Mutations in a nanobody designed against an HNH endonuclease

A phenylalanine in a loop of the target, an HNH endonuclease from Mesorhizobium, lay among several side chains of the starting nanobody. All structures and effects on binding described here were computed, not measured in a laboratory.

Target sequence: MPDTGGRRKRGSEWKLSNAHEVRQLVRVQCGLCNVRRWYQPGDLKEIFGDIEAELVGSKMSCERCGKHEFMHVETQNPTARERQGIRVRRLAEIRVIRRVLWRDED

Starting nanobody: QVQLVESGGGSVQAGGSLRLSCAASGSIDSNYVFGWFRQAPGKEREGVAALWLRDGSTYYADSVKGRFTVSLDNAKNTVYLQMNSLKPEDTALYYCAAVRLRGRRRGPGNEFAYWGQGTQVTVSA

The predicted pose of the binder on its target:
Amino acid sequence: MPDTGGRRKRGSEWKLSNAHEVRQLVRVQCGLCNVRRWYQPGDLKEIFGDIEAELVGSKMSCERCGKHEFMHVETQNPTARERQGIRVRRLAEIRVIRRVLWRDED
Amino acid sequence: QVQLVESGGGSVQAGGSLRLSCAASGSIDSNYVFGWFRQAPGKEREGVAALWLRDGSTYYADSVKGRFTVSLDNAKNTVYLQMNSLKPEDTALYYCAAVRLRGRRRGPGNEFAYWGQGTQVTVSA
């Protein structure tokens, strides 16, 4: 759809917590490769903090082309019919790795 | 203010070749990315090739890698898509698209802003 244009601005402060409260899903799609992933807003919030939902794309790169320039984000509440074709990627674990840095005392 | 006009589509037998042209009008600088997209009936539009003007890097979809080549003629402001070893599955409406990247901002992803009208490619078995 060549001229669907950019998304309509709806308060630039639509945060992951807002999407969570209204039971939306977050769709992240590469506009070049069409790789598409669906996420729970709460899982993304745990990873990135309560940022604006549309900014999630800036935190991700496409798994196919490796580029981050075309990552588009949309919050949606899919219909029951649409959900039959959706597999939500869920957060399984966040691992924290300790890294030791040393300095000499003066 | 970029306008894009595609040409070079047509009908060809499987195994054949076509070269699509995308003539761009307006000032194009090194921050542009050109993409070739295609859409077959009943399917989503997909990117098949892209060219980053800044460093000449390219992208090709797996389904066309090794068969399609994207290139630029700076003197004519024209981007080409050379399509070799065509298959019936390549049948689609092909679009040229362009976007000027907005640097390194941590904003929403870039959207291709300029689109051509499309040129039909039909590959018969």

Numbering runs sequentially along each chain. That phenylalanine, the target's Phe70, met the binder's Val33 in CDR1, Trp52 in CDR2 and several CDR3 residues, while the framework and CDR2 covered the target's Leu32. Each mutant was made from, and compared with, the best design so far, called the incumbent.

T58W replaced a CDR2 threonine that had no steady contact with the target. The mutant was predicted to bind more readily and became the incumbent. The backbone of the new tryptophan hydrogen-bonded to the target's Lys67, although the binder's Ala50 lost its contact with Leu32 and Gly109 its backbone bond to Met71. The indole may have acted indirectly, by settling CDR2.

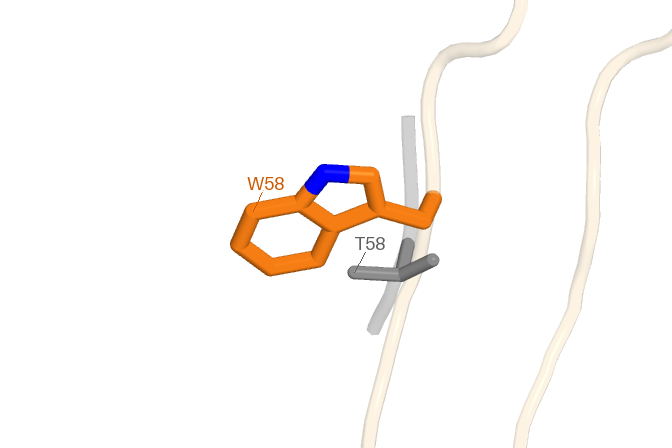
T58W, with the old side chain in gray and the new in orange; target residues, blue in these close-ups, are too distant to appear. Here and below, any dashes link polar atoms that lie close in one sampled model; the discussion ignores those that don't recur across predictions.

E111V changed a CDR3 glutamate that rested against the target's His72. Engagement was expected to be roughly preserved, and the incumbent stayed. Valine rested on the same histidine, suggesting that this contact did not need a charge.

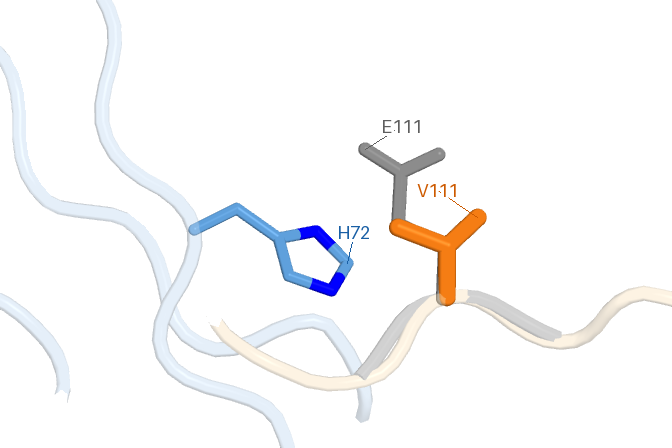
E111V beside the target's His72.

V99F enlarged a CDR3 valine in contact with the target's Phe70. Predicted binding fell sharply. The new ring still met Phe70, but the binder's Trp58 and Asn110 lost their backbone bonds to Lys67 and His72, respectively. The extra bulk probably disturbed a close fit.

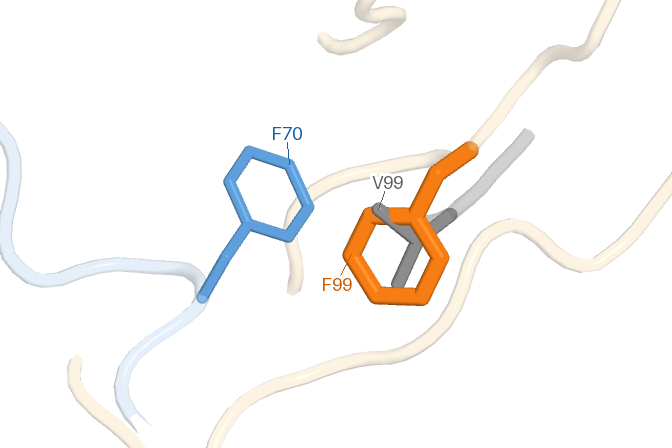
V99F beside the target's Phe70.

V33R and N110E altered two binder residues that lay against the target's Phe70; Asn110, in CDR3, also hydrogen-bonded to Glu69 and His72. The incumbent was predicted to be by far the better binder. The mutant could not be placed reliably on the target. Charges beside an aromatic ring, one also near the acidic Glu69, may have been costly, but neither mutation could be blamed alone.

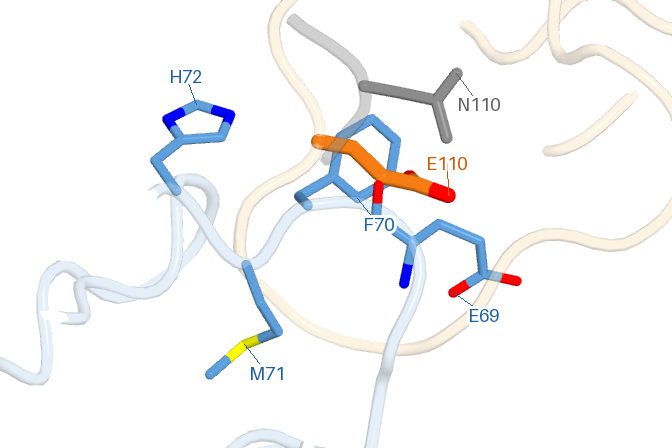
N110E, laid onto the earlier pose, with the target's Glu69, Phe70, Met71 and His72.

R105Y replaced a CDR3 arginine that only grazed the target's Ser58. The prediction was that it greatly weakened binding. Tyrosine settled against Ser58, and the contacts did not explain the loss.

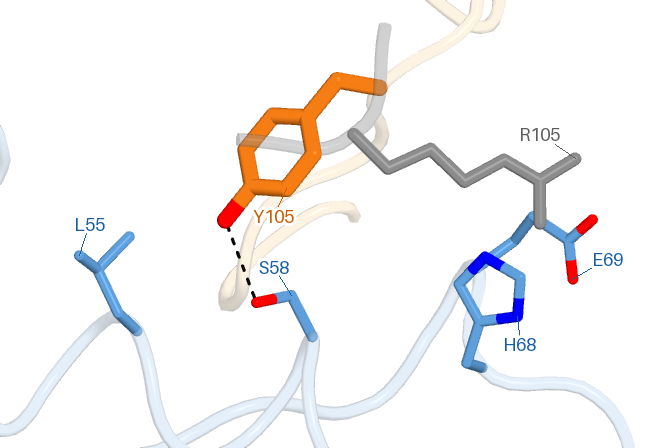
R105Y with the target's Leu55, Ser58, His68 and Glu69.

S57V and G109I changed a CDR2 serine that brushed the target's Lys67 and a CDR3 glycine that brushed Glu69, Met71 and His72. This mutant was predicted to bind far less readily. No dependable pose emerged. A branched side chain may not have fitted where glycine had been, although S57V could also have contributed.

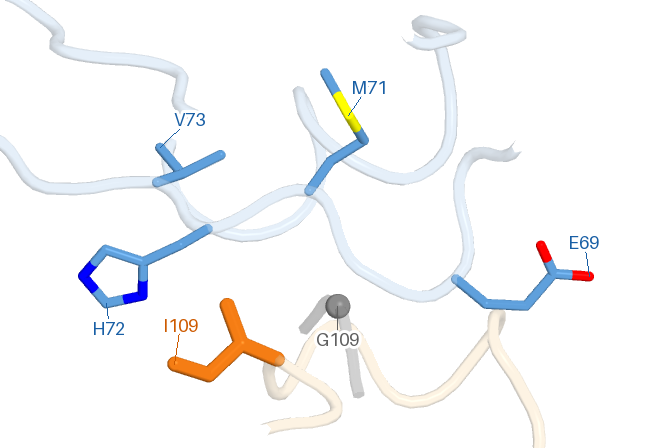
G109I with the target's Glu69, Met71, His72 and Val73.

F112M replaced the CDR3 phenylalanine that sat against the target's Leu32 and Phe70. Engagement was expected to be severely impaired. Methionine found no steady contact, the pose moved, and the binder lost the bonds from Asn110 to Glu69 and from Trp58 to Lys67. A flexible chain was apparently a poor substitute for a flat ring.

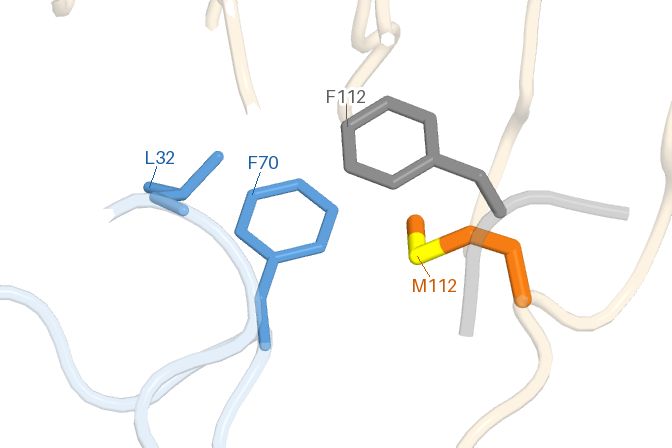
F112M with the target's Leu32 and Phe70.

R104G and P108H were introduced together in CDR3, where Arg104 had no steady target contact and Pro108 leaned on the target's Glu54. Predicted binding went up, and this mutant became the incumbent, retaining T58W. Gly104 still made no steady contact. His108, however, hydrogen-bonded to the backbone of the target's Glu54, nestled against Leu55, Gly57 and Ser58 in that helix, and formed backbone bonds with Phe70 and Met71. The binder's Arg105 gained a salt bridge to Glu52 and a contact with Leu55. Unlike proline, histidine can donate hydrogen bonds from both backbone and side chain, while glycine may have let the loop rearrange. Their contributions were not separated.

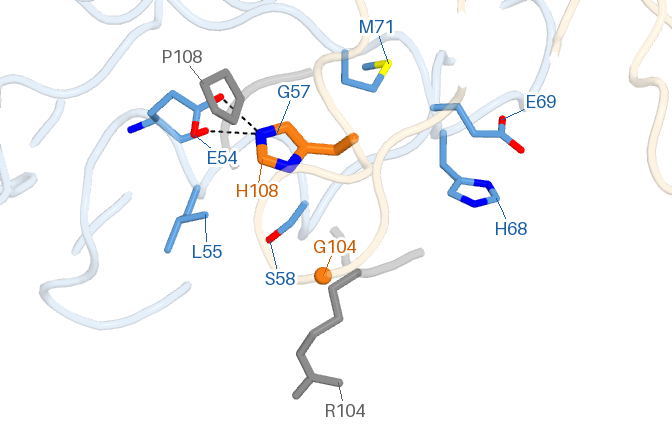
P108H and R104G, with the old binder laid onto the new pose, near the target's Glu54, Leu55, Gly57, Ser58 and Met71.

G107L added a side chain to a CDR3 glycine that lightly touched the target's His68 and Glu69. The incumbent remained the better predicted binder. Leucine only skimmed the target's Glu52, Glu54 and Leu55, while the binder's Arg106 lost a salt bridge to Glu52 and His108 lost its hold on Glu54 and Leu55. Glycine probably allowed the turn that positioned these neighbors.

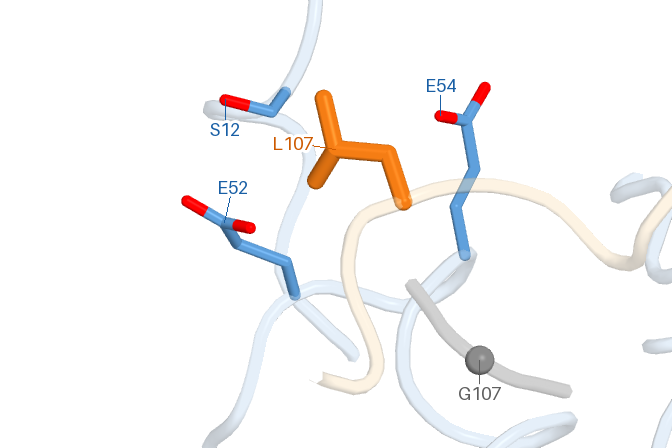
G107L, with the old binder laid onto the new pose, near the target's Ser12, Glu52 and Glu54.

F112L put leucine in place of the binder ring that contacted the target's Leu32 and Phe70. It was predicted to weaken binding greatly. Leucine made no lasting contact, and in the altered pose the framework's Phe37 met both target residues, while Trp52 left Phe70 and Arg105 left Glu52. As with methionine, hydrophobicity alone seemed insufficient.

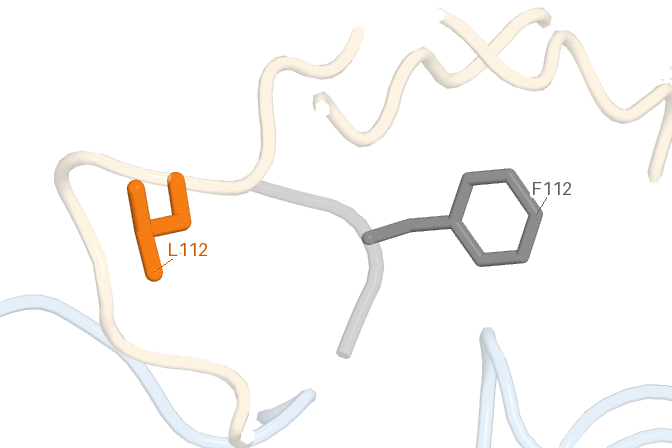
F112L, with the old binder laid onto the new pose and no target residue close enough to draw.

R105Q and F112S replaced the arginine that engaged the target's Glu52 and Leu55 and the phenylalanine that engaged Leu32 and Phe70. The mutant was expected to bind much less readily. The binder's Gln105 lay against Ser58, Ser112 held no steady contact, and the pose shifted, with Arg106 losing Glu52. Given the earlier results at position 112, losing the ring might have been enough, but R105Q was not tested alone.

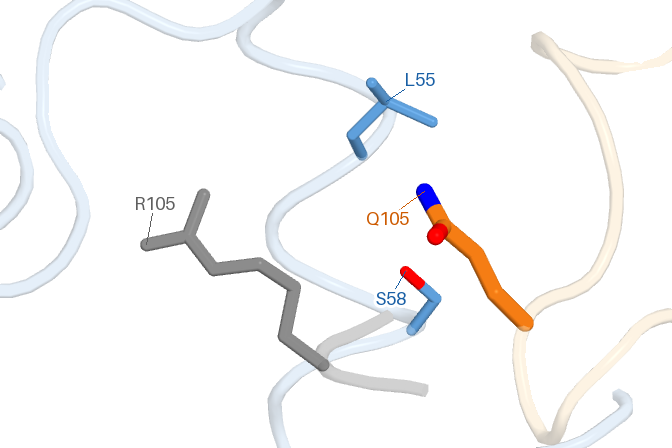
R105Q, with the old binder laid onto the new pose, near the target's Leu55 and Ser58.

V33Y and G109M enlarged the binder's valine on the target's Phe70 and its glycine near Glu69, Met71 and His72. Predicted engagement was heavily impaired. The complex had no trustworthy arrangement from which to read contacts. Crowding at either position was plausible.

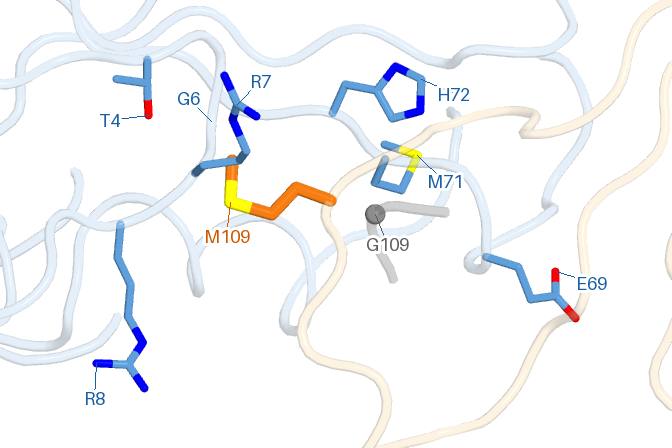
G109M, laid onto the earlier pose, with target residues including Glu69, Met71 and His72.

Y59N shortened a CDR2 tyrosine that covered the target's Leu32, Cys33 and Cys65. Computed binding went down. Asparagine scarcely reached the cysteines and no longer met Leu32, and the binder's Trp58 lost its bond to Lys67. A small polar amide probably could not cover this patch as the ring had.

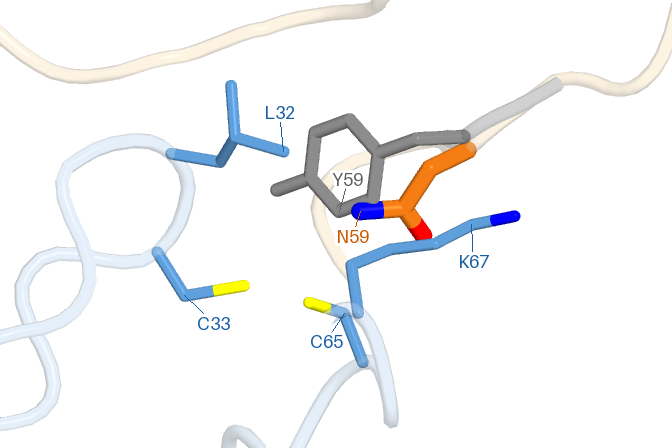
Y59N with the target's Leu32, Cys33, Cys65 and Lys67.

L101F and R105T changed two CDR3 residues, a leucine against the target's Glu69 and the arginine contacting Glu52 and Leu55. The incumbent was predicted to outperform this mutant by a wide margin. No pose could be assigned with confidence. Threonine cannot form a salt bridge and phenylalanine may have crowded the loop, but the cause remained unresolved.

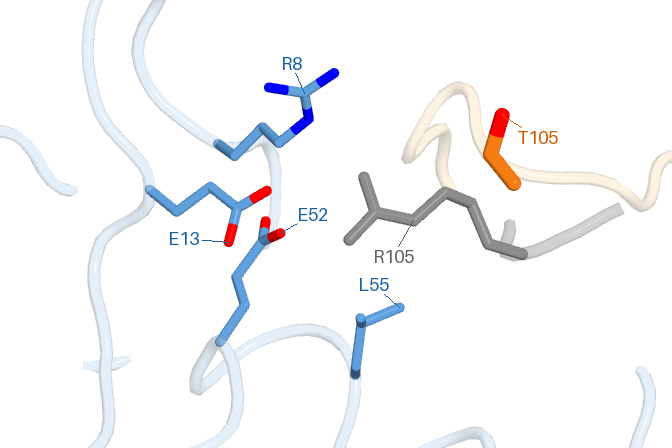
R105T, laid onto the earlier pose, with the target's Arg8, Glu13, Glu52 and Leu55.

G109L and E111D replaced the binder's glycine near the target's Glu69, Met71 and His72 and its glutamate on His72. Together they were expected to weaken binding substantially. Asp111 kept that contact and added a hydrogen bond to His72, but Leu109 only grazed Glu54 and Met71. The pose moved, and the binder's Arg105 and Arg106 both lost Glu52. Since position 111 had tolerated valine, the leucine was the likelier cause, though this was not isolated.

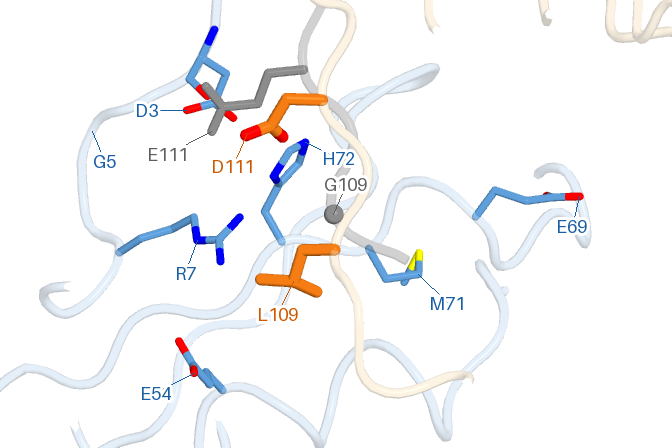
G109L and E111D with target residues including Glu54, Glu69, Met71 and His72.

R105Y was tried again, now that the binder's arginine paired with the target's Glu52 and touched Leu55. The mutant was predicted to bind far less readily. Tyrosine lay against Ser58 and His68 instead, and the binder's Glu111 lost His72. Tyrosine had also fared badly before the salt bridge formed, so a broader preference for a flexible, positive side chain seemed more likely than dependence on that one bond.

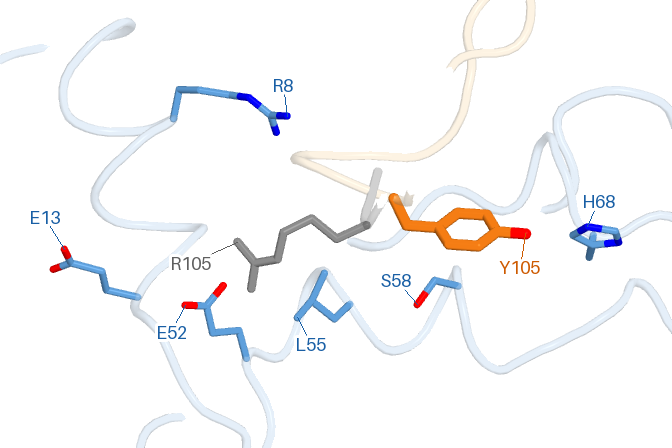
R105Y with target residues including Glu52, Leu55, Ser58 and His68.

The best design overall carried T58W, R104G and P108H. It was predicted to bind far better than the starting nanobody, with moderate confidence in the modelled interface.

Final nanobody: QVQLVESGGGSVQAGGSLRLSCAASGSIDSNYVFGWFRQAPGKEREGVAALWLRDGSWYYADSVKGRFTVSLDNAKNTVYLQMNSLKPEDTALYYCAAVRLRGGRRGHGNEFAYWGQGTQVTVSA

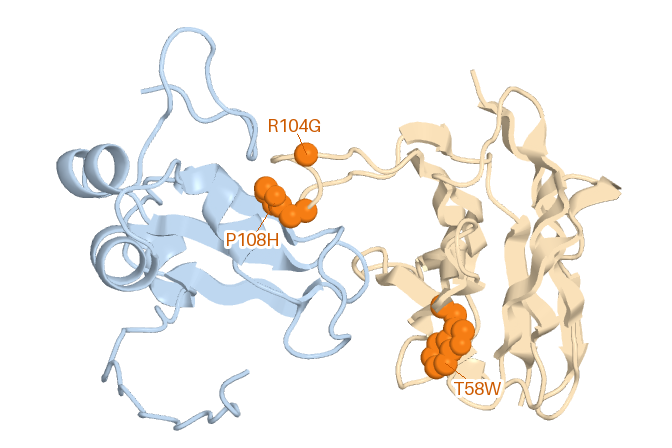
The final complex, with the target in pale blue, the binder in pale orange and side chains that differ from the start as orange spheres.

The predictions favored a binder that closely surrounded the target's Phe70 and Leu32, with phenylalanine at binder position 112, tyrosine at 59 and compact valines at 33 and 99. They also favored tryptophan at 58, histidine at 108 against the target helix together with glycine at 104, and arginine at 105, which joined Arg106 at the target's Glu52. The binder's Trp52 and Asn110 supplied hydrogen bonds to Glu69, and the framework's Glu44 paired with Arg36, while position 111 accepted valine as well as glutamate. The changes to avoid were loss of the rings at 59 or 112, tyrosine at 105, and added bulk at 99 or 107. Larger residues at 33 and 109 also appeared unfavorable, although they were only tested alongside other mutations.